The starting design is a nanobody set against a DUF1795 domain-containing protein from Rufibacter, whose sequence here may be just one domain. The structures and the effects on binding all come from computation, and may be mistaken.

Target sequence: MNRTYLIALLVPFLFAFAPPKLKKVTVAKNVALSIPQNFEVMPDDGIAREYPAARKPLGIYTSPDGQIDISVNQRESTFPANDLDMLLPFYKASIQRMFTEVQFLKEEKQKINGRDFLVYEFVSTVRDERSTRSLAPVRKYTLIQYTFLKGQMVIFSFNAPAQLQNQWQETARAVMATASVK

Starting nanobody: QVQLVESGGGSVQAGGSLRLSCAASGQTFNIAAMGWFRQAPGKEREGVAALNTRTRSTYYADSVKGRFTVSLDNAKNTVYLQMNSLKPEDTALYYCAALQPPSGSISPYDVLFYWGQGTQVTVSA

This is the structural model for those sequences.
């Protein structure tokens, strides 16, 4: 009787179908997100220590091993919120300027929990072409999304090393689908 | 900091052409995109055309595709909007815009969005 085959068949199917376990965090009075249950919440005094006050994130959440981060930021914006289609190429150009190379998986307007977002999913590469030989190219997977209020924008970002993309991509998409801005 | 100055606006009859210019000055080395927006009386500001300064890719609002062309003279830091087959519906105040990612140690996803003061385009029937 081959009991080992039954165990092996069950384990792959259960692992493949397990939903991510998320917990809701209230990032600000009008901003919420669900993050992986085991992620650590950076306390407010830790954020204040690491960031200048004018650029302080609303929240930072990290995997226990520190390899995955989720950030939420709110900034002033002078763009009229009624024309997101024109903003798509502007923010795409900004992303492309920041890195040596960018491979987009997604670049679109998407409605999330009743609010329009600009959504970018990509893998970026940064190369140091100078004489410093200690640096391999840095490759990252990013899922970032922007929404706009009166004179403000709210930015949700999920970042991972590119080699962890396959492991984290479905979780990143699940996290970003929970974003709420009222 | 970046300053944008538009020119080339004016009055024209329907079917005519105009060319708008927008000169950028100041810290222009890292401008990622430039473009044109417009605002007609009683309406909200809307996008017209955009240009990626690195790839030179262009984007146009549906209402102007095939009639308007955006281009860049990189040596002069100047973006142009060639407007052909003008219609009374194109009457508006036209604004140049530029988007610049920040440099240094601040969040890489912060951007600086700059506006010109606008140039009037009037198209009579």
């Amino acid at each position: 009787m081959n009991r080992t085959y039954l165990i092996a068949l069950l384990v792959p199917f259960l692992f493949a179908f397990a939903p991510p376990k998320l917990k809701k965090v209230t990032v600000a009075k009008n901003v919420a997100l669900s993050i992986p249950q085991n992620f650590e919440v950076m306390p407010d005094d830790g954020i204040a220590r690491e960031y200048p006050a004018a650029r302080k994130p609303l929240g930072i959440y990290t995997s226990p091993d520190g390899q995955i981060d989720i950030s939420v930021n709110q900034r002033e914006s002078t763009f009229p919120a009624n024309d997101l289609d024109m903003l798509l190429p502007f923010y795409k150009a900004s992303i492309q300027r920041m890195f040596t190379e960018v491979q987009f998986l997604k670049e679109e307007k998407q409605k999330i929990n009743g609010r329009d977002f600009l959504v970018y999913e990509f893998v970026s590469t940064v190369r140091d072409e100078r004489s410093t030989r200690s640096l391999a190219p840095v490759r990252k997977y990013t899922l970032i999304q922007y929404t706009f209020l009166k004179g403000q924008m709210v930015i949700f970002s999920f970042n991972a090393p590119a080699q962890l993309q396959n492991q984290w991509q479905e979780t990143a998409r699940a996290v970003m689908a929970t974003a709420s801005v009222k | 900091q970046v300053q944008l100055v538009e020119s080339g606006g004016g009055s024209v009859q329907a079917g005519g052409s105009l060319r708008l210019s927008c000169a950028a000055s100041g810290q222009t080395f890292n401008i990622a995109a430039m473009g044109w927006f417009r605002q007609a009386p009683g309406k909200e500001r809307e996008g017209v055309a955009a240009l990626n300064t690195r790839t030179r890719s262009t984007y146009y609002a549906d209402s102007v595709k095939g009639r308007f062309t955006v281009s860049l003279d990189n040596a002069k830091n100047t973006v142009y909007l060639q407007m052909n087959s003008l219609k009374p519906e194109d009457t508006a105040l036209y604004y140049c815009a530029a988007l610049q990612p920040p440099s240094g140690s601040i969040s890489p996803y912060d951007v600086l969005f700059y506006w010109g003061q606008g140039t009037q385009v009037t198209v009579s029937a």

Numbering runs sequentially along each chain, not by an antibody scheme. The nanobody lies along a helical stretch of the target, roughly M86 to M98, with its A33, F37, A50, L99 and F113 gathered around the target's F90. CDR1 and CDR2 meet the target's Q96 and R97, the framework covers the loop bearing F79 and P80, and CDR3 reaches across to R55 and R75. Throughout, edited residues belong to the binder, and the partners they touch belong to the target.

## Design 1: N52Q+P108W

N52, in CDR2, hydrogen-bonds to Q96 and rests on A93, while P108, in CDR3, lies against M98. Compared with the start, the modelled interface deteriorates. Q52 keeps A93 but loses the hydrogen bond, and W108 spreads across I95, M98, F122, T142 and I144. The extra hydrophobic contact brings no net gain, perhaps because the loop misses proline's rigidity, though either edit could be responsible.

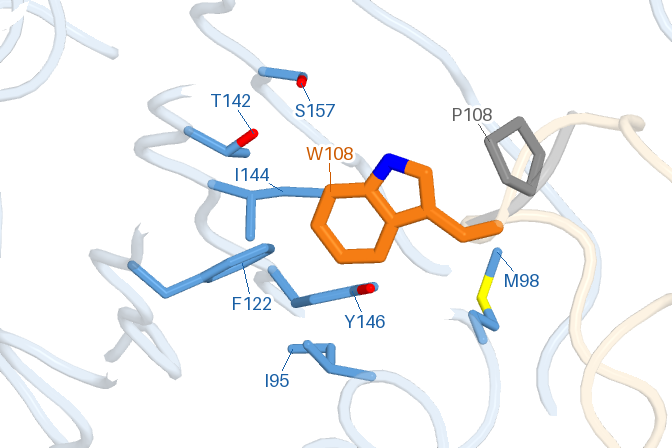
P108W beside the target's I95, M98, F122, T142 and I144, with the old side chain gray, the new one orange and target residues blue. Throughout, dashed lines are the polar contacts of just the one model drawn; the description keeps to bonds found in a majority of the models.

## Design 2: N52E+Y59N

N52 gives up its amide for a carboxylate, and Y59, which covers M86 and P89, becomes a small polar residue. Again the modelled interface deteriorates. E52 makes no hydrogen bond to Q96, and N59 reaches only P89. An unpaired charge beside A93 and the loss of aromatic cover over M86 are both plausible costs.

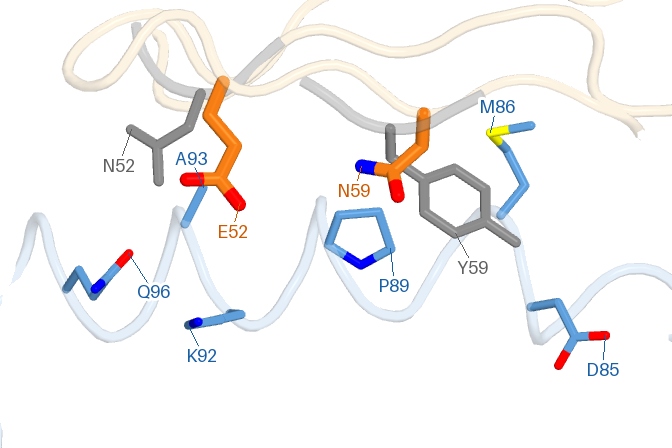
N52E and Y59N with the target's M86, P89, A93 and Q96.

## Design 3: I31Q+A97W

I31 hydrogen-bonds through its backbone to the target's R97, and the binder's A97, at the base of CDR3, just grazes F90. The modelled interface deteriorates sharply. Q31 retains the backbone bond, and W97 meets F79 and F90. However, the binder's F37 loses F90, and its E44 and R45 lose N82 and P80. The tryptophan probably wedges into an already filled space and disturbs the framework contacts.

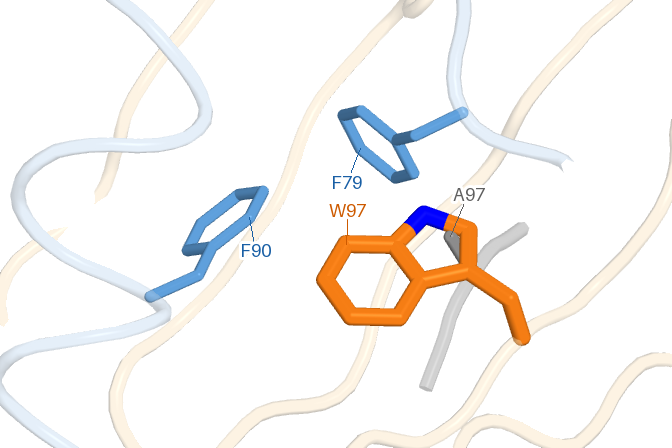
A97W next to the target's F79 and F90.

## Design 4: L99I+S107H

Both edits are in CDR3, where L99 sits against F90, Y91 and S94, and S107 only brushes R75. The modelled interface improves, making this the best design so far, and both edits are carried forward. I99 has the same partners as the leucine, H107 settles against Y51, and the binder's P108 picks up the target's F99. The new ring contact may help, or the beta-branched isoleucine may steady the loop; the pair cannot be separated.

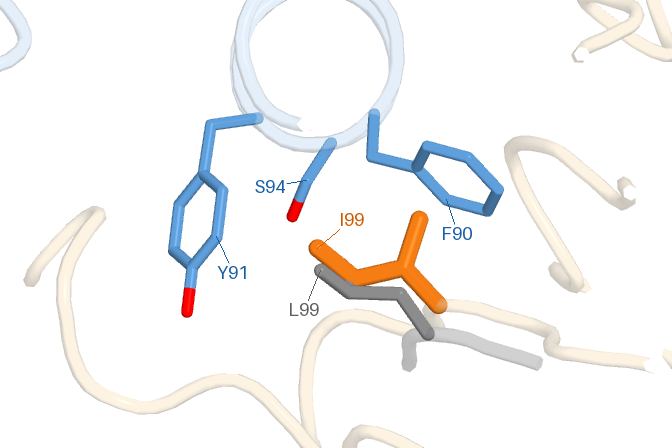
L99I among the target's F90, Y91 and S94.

## Design 5: P101T+Y109D

P101 lies on R97 and M98. Y109 now hydrogen-bonds to N73 and leans on I144 and I155. Against design 4, the modelled interface holds level, and neither edit is kept. T101 trades R97 for a hydrogen bond to S94, while D109 gives up I144 and the N73 hydrogen bond but forms a salt bridge with R75. The new polar contacts seem roughly to repay what is lost.

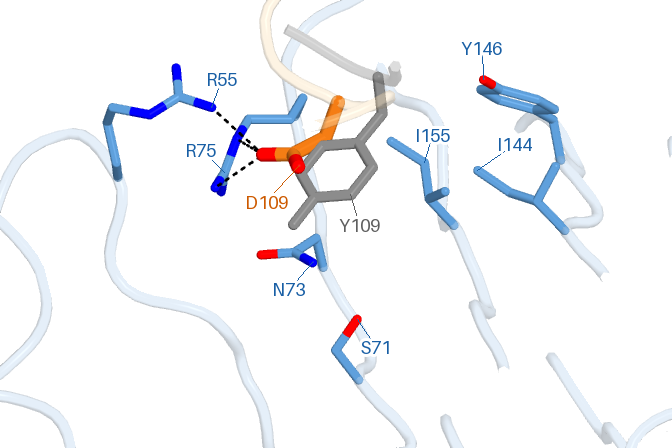
Y109D with the target's N73, R75, I144 and I155.

## Design 6: P101Y+D110R

An aromatic ring replaces P101 beside R97 and M98, and the charge is reversed at D110, the salt-bridge partner of R75. Here the modelled interface deteriorates. Y101 retains only M98, and R110 hardly reaches R55. A positive charge near two target arginines is a likely liability, although the bulky tyrosine may contribute.

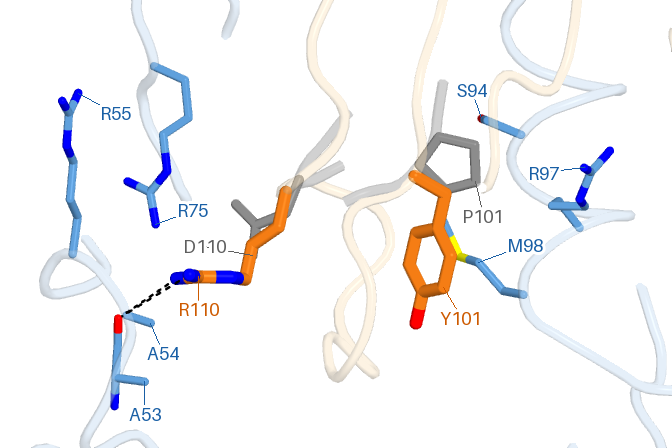
D110R and P101Y with the target's R55, R75, R97 and M98.

## Design 7: Y109Q+D110L

These edits replace the tyrosine against N73, I144 and I155 and the aspartate paired with R75. The modelled interface is essentially unchanged, so design 4 stays. Q109 touches N73 and I155 and makes a backbone hydrogen bond with R75, while L110 only skims the arginines. The salt bridge thus looks dispensable in this combination, which suggests that its loss alone does not explain design 6.

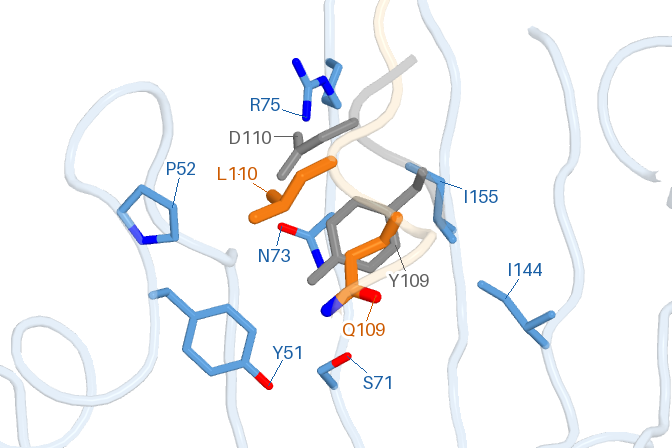
Y109Q and D110L near the target's N73, R75 and I155.

## Design 8: A33P+F113S

A33, in CDR1, touches F90, and F113, late in CDR3, nestles among F79, L87, F90 and Y91. The modelled interface comes out about even, and the edits are dropped. S113 keeps only F79, but P33 extends to A93 and S94, and the binder's I99 gains F79. Packing elsewhere may compensate for the missing ring, or the ring may matter less than its contacts imply.

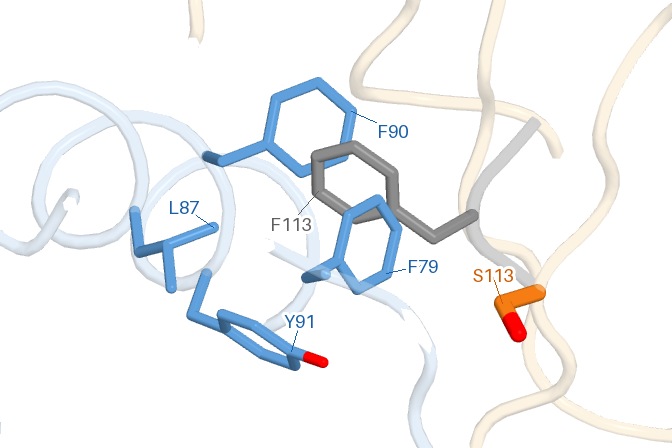
F113S with the target's F79, L87, F90 and Y91.

## Design 9: I106W+F113L

I106 has no lasting contact with the target, whereas F113 occupies the hydrophobic cluster around F79 and F90. There is no appreciable change in the modelled interface, and design 4 remains the reference. W106 lies against R55, the binder's H107 loses Y51, and L113 sits on S77 and F79. Once more, phenylalanine at 113 appears replaceable.

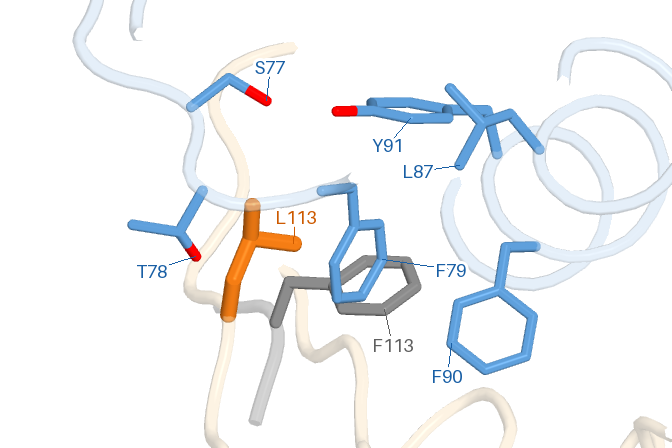
F113L with the target's S77, F79, L87, F90 and Y91.

## Design 10: I31V+A50V

I31 is now only marginally in contact with R97, and the binder's A50, in CDR2, faces F90. The modelled interface stays much as it was, and neither valine is retained. V31 makes the backbone bond to R97, which needs no particular side chain. V50 adds P89, while the binder's F37 loses M86. There seems to be room for a modest enlargement at 50, without evident reward.

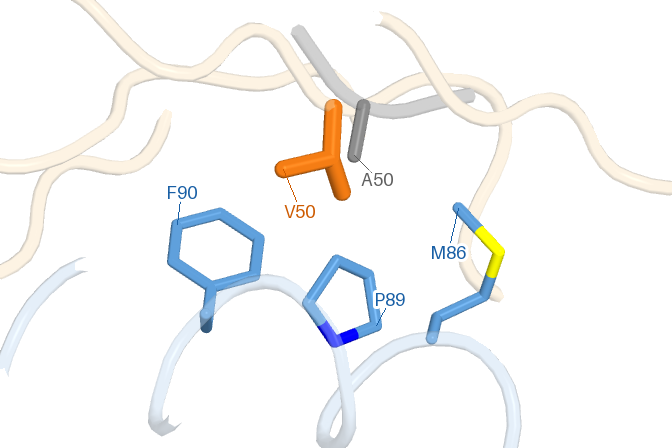
A50V beside the target's M86, P89 and F90.

## Design 11: H107R+Y109N

H107 rests on Y51, and Y109 combines its N73 hydrogen bond with packing on I144 and I155. The modelled interface neither gains nor loses ground, leaving design 4 in place. R107 exchanges Y51 for a salt bridge with D69, and N109 preserves the N73 bond and the I155 contact. Smaller polar residues apparently serve about as well as tyrosine at 109.

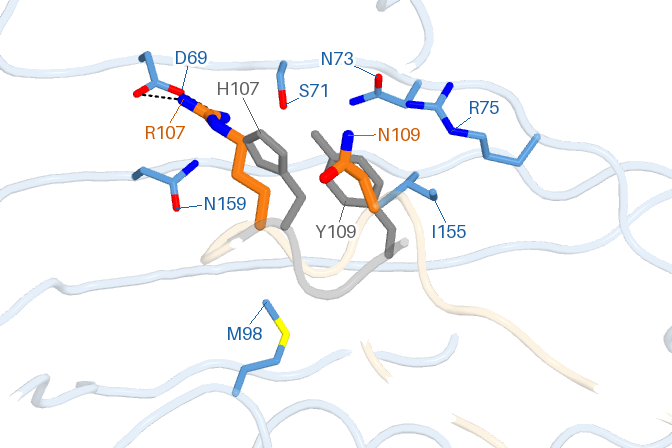
Y109N and H107R with the target's D69, N73 and I155.

## Design 12: P101V+F113I

Beta-branched side chains replace P101, on R97 and M98, and F113, among F79, L87, F90 and Y91. The modelled interface improves, so both edits join L99I+S107H in the best design so far. V101 lies on S94 and R97, and I113 on S77 and F79. Nearby, the binder's I99 trades S94 for F79, and its P108 leaves the target's F99, gaining I95 and a backbone hydrogen bond to S94.

CDR3 seems to reseat itself against the helix. Leucine at 113 reaches the same partners without a gain in design 9, so that contact alone is unlikely to be the explanation, and neither edit can take sole credit.

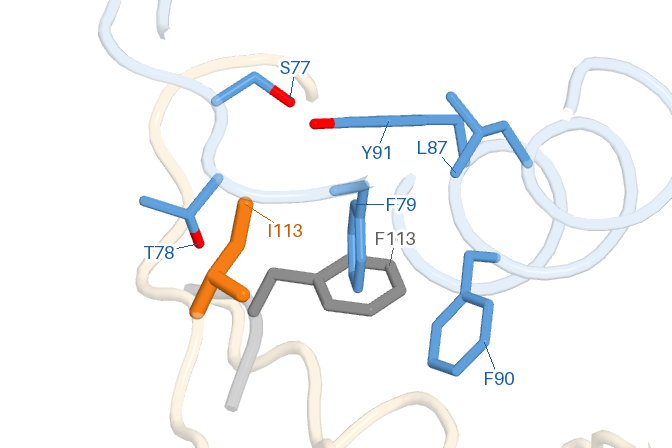
F113I with the target's S77, F79, L87, F90 and Y91.

## Design 13: T53V+I113V

T53 hydrogen-bonds to R97, and I113 touches S77 and F79. Relative to design 12, the modelled interface holds steady, and the edits are not kept. V53, lacking the hydroxyl, has no persistent partner, and V113 retains only F79. The binder's H107 gains a hydrogen bond to the backbone of the target's E50, which may offset these losses.

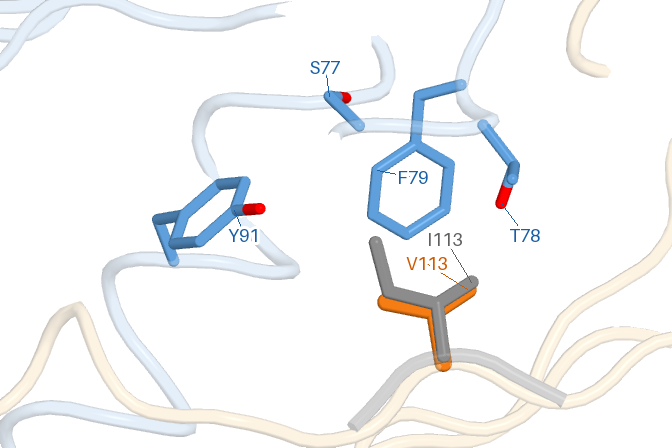
I113V near the target's S77 and F79.

## Design 14: R54G+H107E

R54 hydrogen-bonds to the target's backbone at Q96 and F99, but also brings its positive charge close to R97. H107 sits on Y51. The modelled interface is about the same, so design 12 stays. G54 scarcely meets R97, and E107 only grazes M98. Relief of charge repulsion may balance the lost bonds, and the Y51 contact does not look essential.

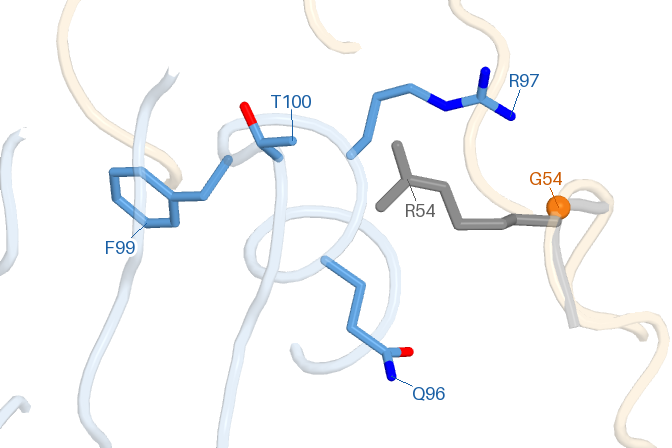
R54G beside the target's Q96, R97 and F99.

## Design 15: N30D+N52I

N30 lies at the edge of contact with R97, and N52 holds its hydrogen bond to Q96. No real shift appears in the modelled interface, and neither edit goes forward. D30 forms a salt bridge with R97, while I52 leaves Q96 and packs against K92 and A93. The Q96 bond can evidently be given up, perhaps because the new salt bridge or packing compensates.

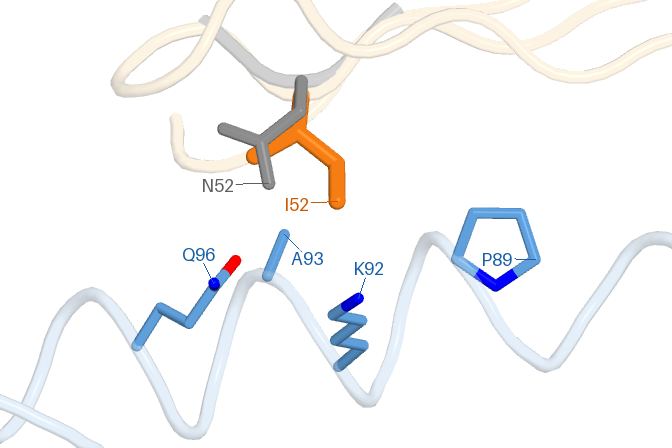
N52I with the target's K92, A93 and Q96.

## Design 16: A50W+N52L

The binder's A50 now touches both M86 and F90, and N52 is bonded to Q96. The modelled interface deteriorates markedly. W50 contacts only F90, L52 lies on P89 and A93, and the binder's Y59 loses D85 and M86. Since valine at 50 and isoleucine at 52 are each tolerated in earlier pairs, crowding by the tryptophan is the likelier cause.

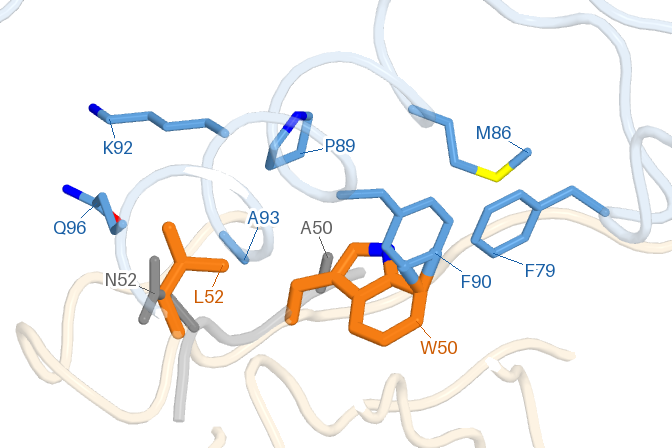
A50W and N52L with the target's M86, P89, F90, A93 and Q96.

## The resulting design

The best overall is design 12, carrying L99I+P101V+S107H+F113I, all in CDR3. Its modelled interface is greatly improved over the start and is predicted with confidence.

Final nanobody: QVQLVESGGGSVQAGGSLRLSCAASGQTFNIAAMGWFRQAPGKEREGVAALNTRTRSTYYADSVKGRFTVSLDNAKNTVYLQMNSLKPEDTALYYCAAIQVPSGSIHPYDVLIYWGQGTQVTVSA

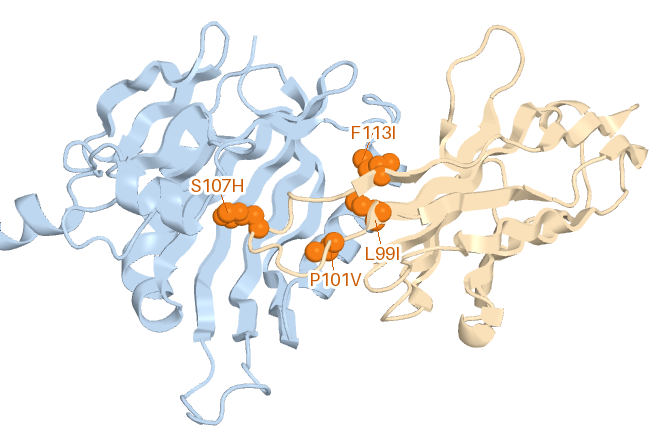
The whole final complex, with the target pale blue, the binder pale orange and the side chains that differ from the start as orange spheres.

## What this target wants

The predictions favor a close hydrophobic fit over the target's F79, M86, F90 and Y91. On the binder, that means small residues at 33, 50 and 97, with the aromatic F37, Y59 and W115 retained around them. In CDR3 they favor compact, beta-branched side chains at 99, 101 and 113, alongside H107 and P108, though every gain comes from a pair of edits.

The polar rim is more forgiving. The binder's N52, T53 and R54 hydrogen-bond around the target's Q96 and R97, and its Y109 and D110 engage N73, R55 and R75, yet each is replaced in some design without a net predicted cost. Position 109 accepts several polar residues, and 110 accepts an acidic or a neutral one.

The predictions argue most strongly against tryptophan at binder positions 50 and 97, beside the target's F90. More tentatively, they disfavor arginine at 110, large aromatics at 101 and 108, glutamine or glutamate at 52, and shrinking Y59. Extra contacts alone do not make a better modelled interface here; side chains that fit without displacing their neighbours seem to matter more.